A tyrosine on one helix of the target, a cyanobacterial GNAT-family acetyltransferase, presented its ring and hydroxyl group at the site studied here. Around it lay a phenylalanine, a strand bearing leucines, and a loop with adjacent arginine and lysine residues. The binder was a 113-residue nanobody, numbered sequentially rather than by an antibody scheme. Every structure and every verdict on binding below came from computation, not from experiment.

Target sequence: MQVTLASLEDLDEVSRLFDQYRVFYNQSSDLDAATKFLQERFQNQDSTVLIARDCDRVVGFTQLYPSFSSVSMKRVWILNDLFVDALYRKQGIAKLLMNAAEQSDLF

Starting nanobody: EVQLVESGGGVVQPGGSLRLSCVASRITIRFRAMAWYRQTPGNQRDWLATINIPGNPNYADSVKGRFTVSRDNAKNTVYLQMNSLRPEDTALYYCRDLVDDYWGQGTLVTVSS

Predicted structure:
């Protein structure tokens, strides 16, 4: 089980999981819209996505959005999304993704 | 073992209010979207509200304007404030962790005169 930073090479795999995430939150499935949204985030570099892999399969992701703290006058990252594939839940993958985000100083 | 424990249910008259609590143990909810559902006998669990990681809520049309979901990450607790209760709100109410799909045992709400 390995956590890596997602890029455009991962777009299709992350998009399938992101569509499942949205359905899990009571939205209609729309893979084309999910893919377009994520492609824009990668191209504009206005999110950070970490992915968990089991061999070649993406099994979870977390997405952080950039923001700012006016009081500290610093960029901060907001953890907005955390999702684990239904077949991989309750196996510590959420914790693995969170630990990776924390070690990368994205919080 | 991970547990979600709902409380705050009871018997209330129509038009009344209740506040439900869901306390998590052996997981932290800080980075987890959480949701409330309810179930009447013989029916599937109905989604009511979700509160995402940043704290933004979303509601089913049937409860919008009457129910408010909130979270207190320091207390590892999610709340459902239920106002203007109606007899059709009588149900077993569950909280759910949307990341690993943990469920609570439910707390019963009865709305009757």
């Amino acid at each position: 089980m390995q956590v890596t930073l997602a890029s455009l090479e991962d777009l299709d795999e992350v998009s399938r999981l992101f569509d499942q995430y949205r359905v899990f939150y009571n939205q209609s499935s729309d893979l084309d819209a999910a893919t377009k949204f994520l492609q824009e985030r990668f191209q504009n570099q206005d999110s950070t996505v970490l992915i968990a892999r089991d061999c070649d399969r993406v099994v979870g992701f977390t997405q952080l959005y950039p923001s700012f703290s006016s009081v500290s006058m610093k960029r901060v990252w907001i953890l907005n999304d955390l999702f684990v594939d239904a077949l991989y839940r309750k196996q510590g993958i959420a914790k693995l993704l969170m630990n990776a985000a924390e070690q990368s100083d994205l919080f | 073992e991970v547990q979600l424990v709902e409380s705050g249910g009871g018997v209330v008259q129509p038009g009344g209010s209740l506040r439900l609590s869901c306390v998590a143990s052996r997981i932290t909810i800080r980075f987890r979207a959480m949701a409330w559902y309810r179930q009447t006998p013989g029916n599937q669990r109905d989604w009511l509200a979700t509160i995402n990681i940043p704290g933004n809520p979303n509601y089913a049309d049937s409860v919008k304007g009457r129910f408010t979901v909130s979270r207190d990450n320091a207390k590892n607790t999610v709340y459902l404030q239920m106002n203007s209760l109606r007899p059709e709100d009588t149900a077993l109410y569950y909280c759910r962790d949307l990341v690993d799909d943990y469920w609570g045992q439910g707390t019963l709400v009865t709305v009757s005169s």

## Variant 1: Asp100→Ile

In the starting design, Asp100 of the binder's CDR3 lay against target Lys90 and hydrogen-bonded to its backbone. Swapping it for isoleucine was predicted to be strongly deleterious. The complex could no longer be modelled with confidence. An isoleucine side chain cannot form hydrogen bonds, so the lost link to the target's loop was a likely cause.

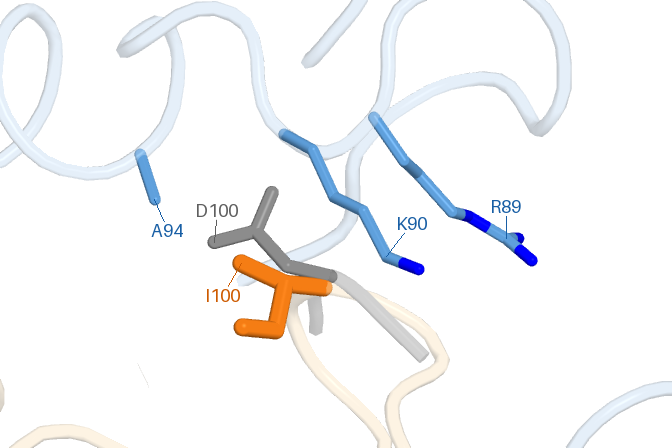
Asp100→Ile laid onto the earlier pose near target Arg89, Lys90 and Ala94, with the old side chain in gray, the new one in orange and target residues in blue. In every panel, a dashed line is a polar contact in that particular model; some don't hold up in repeat predictions, and the text doesn't count them.

## Variant 2: Pro54→His/Tyr102→Glu

Binder Pro54, in CDR2, rested on target Asn80, and binder Tyr102, in CDR3, on target Lys90. Together the swaps were predicted to be highly deleterious, and no reliable pose emerged. Glutamate might have been expected to suit a lysine, but the variant gave up both an aromatic ring and proline's backbone rigidity. The effects of the two swaps could not be separated.

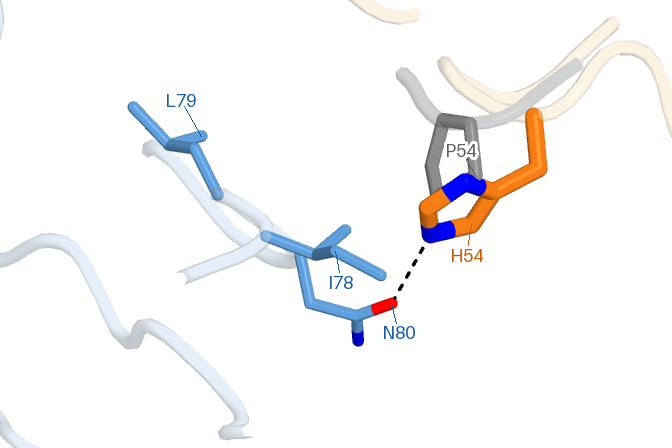
Pro54→His beside target Ile78, Leu79 and Asn80.

## Variant 3: Val99→Thr

Val99 in the binder's CDR3 made contact with Leu82 on a target strand. Threonine, similar in shape but polar, was predicted to be deleterious, and the starting design remained the running best. Thr99 kept the contact and added a hydrogen bond to the Leu82 backbone, while binder Asn52 reached target Tyr25. These gains did not explain the decline, although partly burying a hydroxyl beside leucine may have cost more than the bond returned.

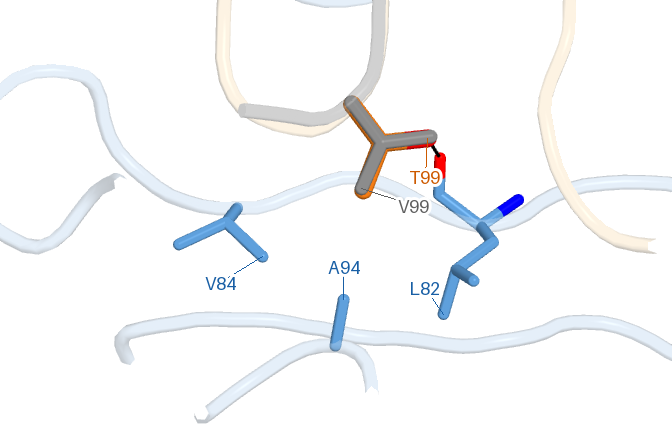
Val99→Thr with target Leu82, Val84 and Ala94.

## Variant 4: Ala33→Val/Leu98→Met

Binder Ala33, in CDR1, touched target Tyr25, and binder Leu98, in CDR3, sat against both Phe24 and Tyr25. The pair of swaps was predicted to be beneficial, and this variant became the running best.

Both new side chains kept the same partners. Elsewhere, binder Asp101 gained packing and a salt bridge with target Arg89, while binder Thr50 and Arg96 lost contact with Tyr25 and Phe24, respectively. A larger valine and a flexible methionine may have fitted the aromatic rings more closely and let CDR3 settle against the basic loop. Neither swap was tested alone.

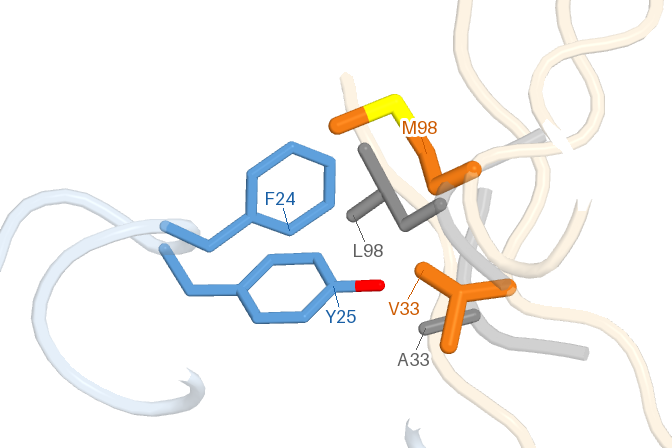
Ala33→Val/Leu98→Met against target Phe24 and Tyr25.

## Variant 5: Phe31→Asp/Ile53→Val

Phe31 in the binder's CDR1 covered a hydrophobic patch formed by target Leu79, Met98 and Phe107. Binder Ile53, in CDR2, also touched Leu79. Relative to the running best, the combination was predicted to be severely deleterious.

Val53 still reached Leu79, but Asp31 retained only target Met98. Binder Arg30 gained a salt bridge with target Glu102, and binder Asp101 lost its packing on Arg89. Reduced nonpolar cover, with a charge placed on the patch, probably outweighed the new ion pair.

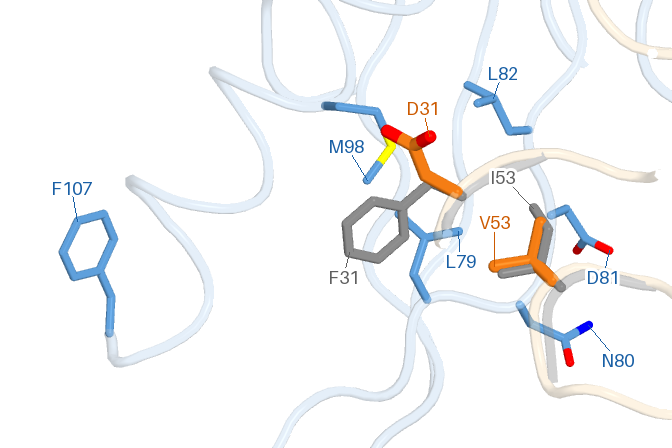
Phe31→Asp/Ile53→Val among target Leu79, Leu82, Met98 and Phe107.

## Variant 6: Tyr102→Met

The ring of binder Tyr102 lay along target Lys90. Methionine in its place was predicted to be strongly deleterious. It only grazed the lysine, and neighbouring Asp101 lost both its packing and its salt bridge with target Arg89. An aromatic ring offers a broad surface for lysine's aliphatic stem and can attract its charge, which a slender methionine probably could not match.

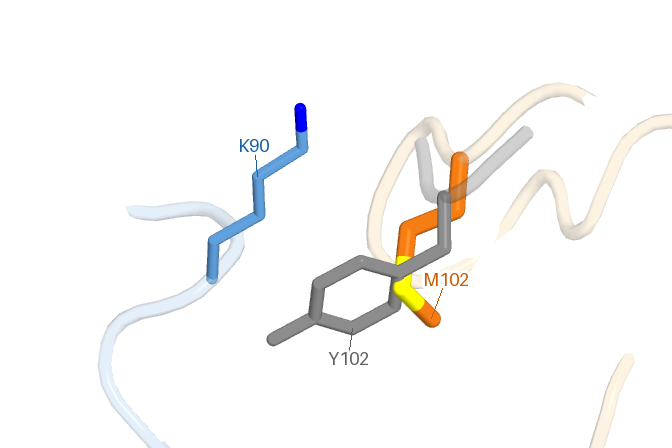
Tyr102→Met next to target Lys90.

## Variant 7: Phe31→Leu

This swap kept binder position 31 hydrophobic, replacing the ring that spanned target Leu79, Met98 and Phe107. It was predicted to be deleterious by a wide margin. Leu31 touched only target Met98, and contacts gained by binder Trp47 with Asn26 and Thr50 with Tyr25 did not compensate. Hydrophobicity alone appeared insufficient, and the patch seemed to need the reach of phenylalanine.

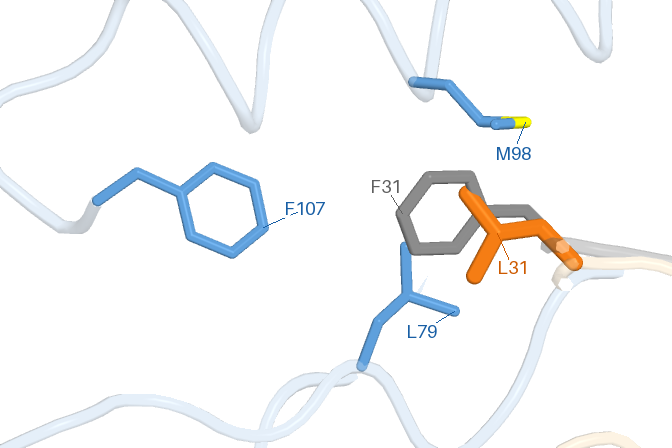
Phe31→Leu facing target Leu79, Met98 and Phe107.

## Variant 8: Tyr102→Ile

Binder Tyr102, the partner of target Lys90, was next exchanged for a branched aliphatic residue. The swap was predicted to be highly deleterious. Ile102 made only marginal contact with the lysine, and this time no loss at Arg89 accompanied it. The common factor with methionine was poor contact with Lys90, which suggested that the tyrosine itself mattered.

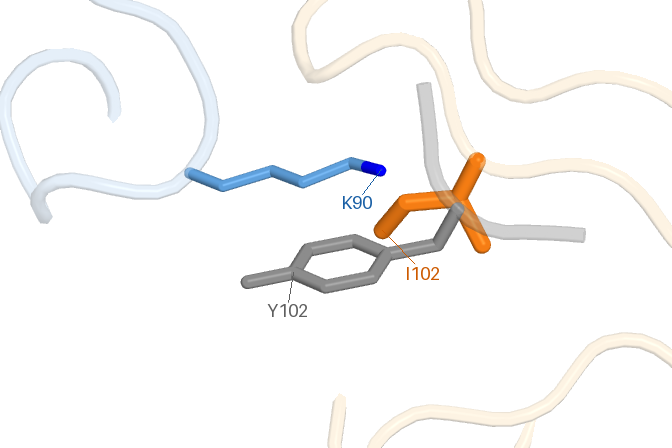
Tyr102→Ile next to target Lys90.

## Variant 9: Asp101→Asn

In the running best, binder Asp101 lay against target Arg89 and formed a salt bridge with it, while its backbone hydrogen-bonded to Lys90. Its amide counterpart was predicted to be severely deleterious and left the binding pose uncertain. Because asparagine is nearly the same size and shape, the loss of negative charge opposite the arginine was the likeliest explanation.

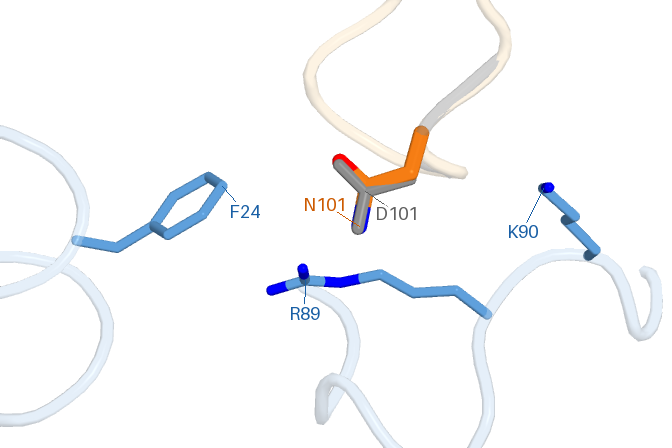
Asp101→Asn laid onto the earlier pose, with target Phe24, Arg89 and Lys90.

## Variant 10: Pro54→Lys/Tyr102→Glu

Binder Pro54 still contacted target Asn80, and Tyr102 still contacted Lys90. A strongly deleterious effect was predicted for replacing both, and the nanobody could not be placed reliably. Given the single swaps at position 102, losing tyrosine may have been enough. The contribution of Pro54 remained unresolved.

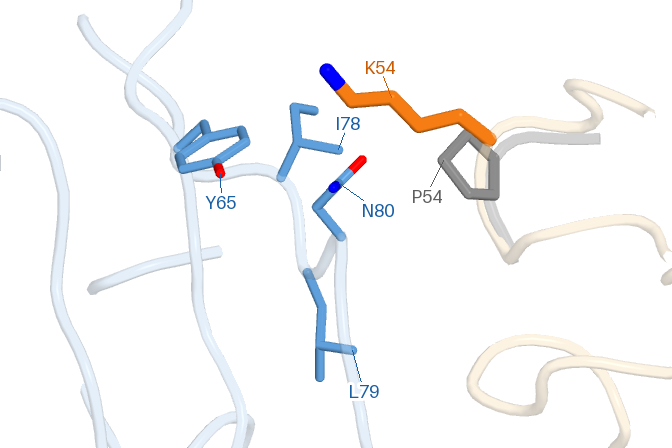
Pro54→Lys near target Tyr65, Ile78, Leu79 and Asn80.

## Variant 11: Thr28→Asp

Thr28, in the binder's CDR1, had no persistent contact with the target. Aspartate here was predicted to be beneficial, and the variant took over as the running best, carrying Val33, Met98 and Asp28. The new residue also stayed clear of the target, so contacts did not account for the gain. An effect on the shape or charge of this arginine-rich binder loop was possible.

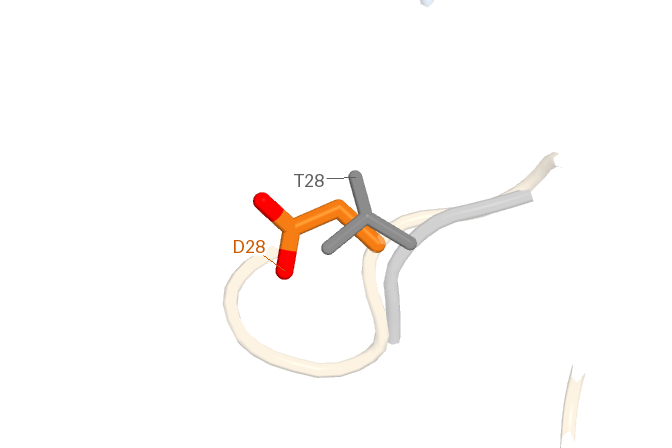
Thr28→Asp, with no target residue close enough to be drawn.

## Variant 12: Asp100→Gly

The side chain of binder Asp100 still hydrogen-bonded to the backbone of target Lys90. Removing it was predicted to be highly deleterious, and no dependable pose was obtained. Glycine may have loosened CDR3, but the similar result with bulky isoleucine pointed to a shared cause, the missing hydrogen bond.

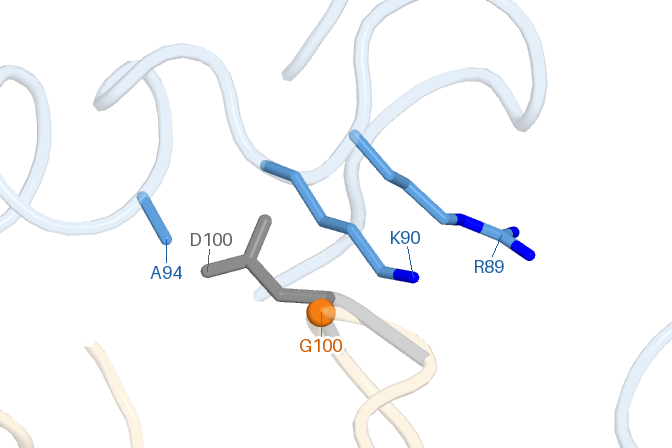
Asp100→Gly laid onto the earlier pose near target Arg89, Lys90 and Ala94.

## Variant 13: Phe31→Thr/Arg32→Gln

Binder Phe31 lay across target Leu79, Met98 and Phe107, whereas the adjacent Arg32 only brushed target Ala94 and Lys95. The double swap was predicted to be severely deleterious. Thr31 reached only target Met98, and Gln32 had no lasting partner. Binder Trp47 and Thr50 again picked up Asn26 and Tyr25. The resemblance to Phe31→Leu suggested that loss of the ring was important, although Gln32 could have contributed.

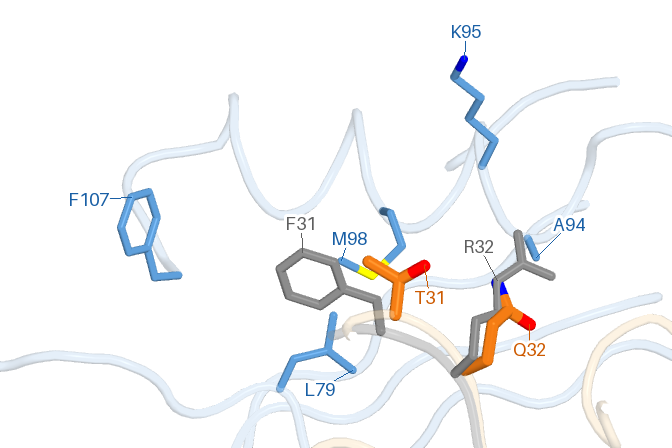
Phe31→Thr/Arg32→Gln with target Leu79, Ala94, Lys95, Met98 and Phe107.

## Variant 14: Ile53→Val

In the current running best, binder Ile53 touched both Leu79 and Leu82 of the target. Shortening it by one carbon was predicted to be strongly deleterious. Val53 kept Leu79 but lost Leu82, and a new backbone hydrogen bond from binder Val99 to target Arg89 did not offset the change. The extra carbon probably helped fill the space between the leucines. This swap may therefore also have contributed to the result of variant 5.

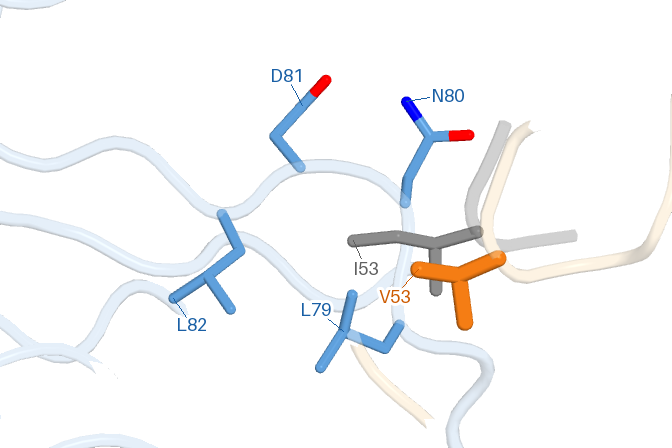
Ile53→Val beside target Leu79, Asn80, Asp81 and Leu82.

## Variant 15: Arg32→Val/Val99→Leu

Binder Arg32 lay at the fringe of target Ala94 and Lys95, and binder Val99 rested on target Leu82. The two swaps together were predicted to be highly deleterious, with no trustworthy model of the complex. Leucine may have been too large for a space that suited valine, but the effect could not be assigned to either swap.

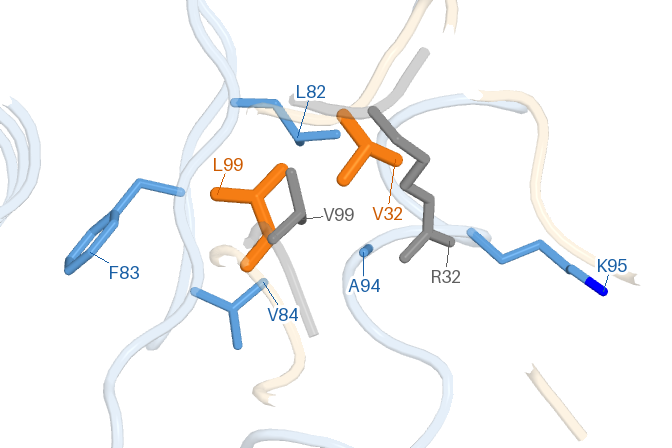
Arg32→Val/Val99→Leu near target Leu82, Val84, Ala94 and Lys95.

## Variant 16: Thr50→Tyr

Thr50, in the binder's CDR2, had touched target Tyr25 at the start but made no consistent contact in the running best. Tyrosine was predicted to be beneficial, and the swap was kept. Tyr50 packed against Tyr25, joining binder Val33 and Met98 around that ring. The longer aromatic side chain probably closed a gap that threonine spanned only in some poses.

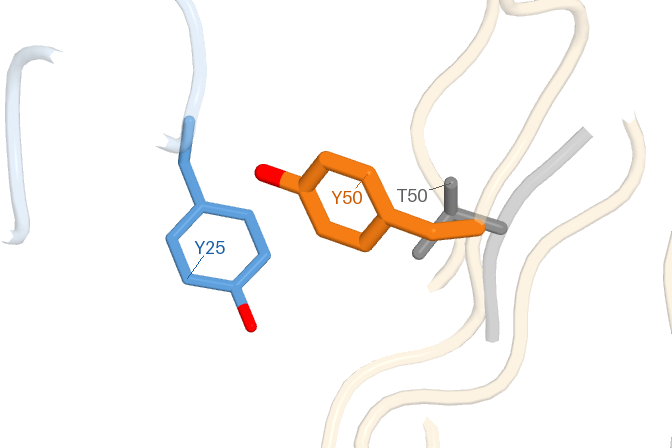
Thr50→Tyr against target Tyr25.

## Final design

Variant 16 was the best design overall, combining Thr28→Asp/Ala33→Val/Thr50→Tyr/Leu98→Met. Its predicted binding was far better than that of the starting nanobody, and its interface was modelled with confidence.

Final nanobody: EVQLVESGGGVVQPGGSLRLSCVASRIDIRFRVMAWYRQTPGNQRDWLAYINIPGNPNYADSVKGRFTVSRDNAKNTVYLQMNSLRPEDTALYYCRDMVDDYWGQGTLVTVSS

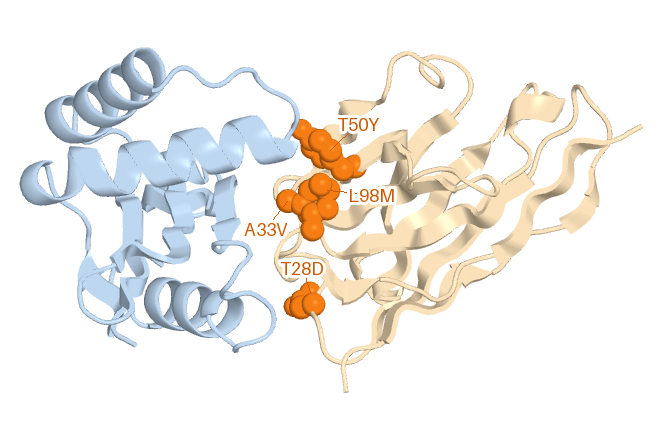
The final complex, with the target in pale blue, the binder in pale orange and side chains that differ from the start as orange spheres.

## What the predictions favored

Around target Phe24 and Tyr25, the predictions favored close nonpolar and aromatic packing, supplied by binder Tyr50 and by the jointly introduced Val33 and Met98. In the final model, binder Arg96 also touched Phe24, although it sat near the like charge of target Arg89.

The target's Arg89 and Lys90 loop favored a specific CDR3 arrangement: Asp100 to hydrogen-bond with its backbone, a negative charge at 101 for the arginine, and tyrosine at 102 along the lysine.

Target Leu79 and Leu82 were best served by binder Ile53 and Val99. Phenylalanine was preferred at binder position 31, even though its contacts had narrowed to target Met98 in the final model. Binder Pro54 and Arg32 were never tested alone, and Asp28 was favored without a direct contact.

The predictions argued against shrinking the hydrophobic residues at 31 and 53, making position 99 polar, removing the carboxylate at 100 or 101, or giving up the ring at 102. New hydrogen bonds or salt bridges did not make up for weaker nonpolar packing.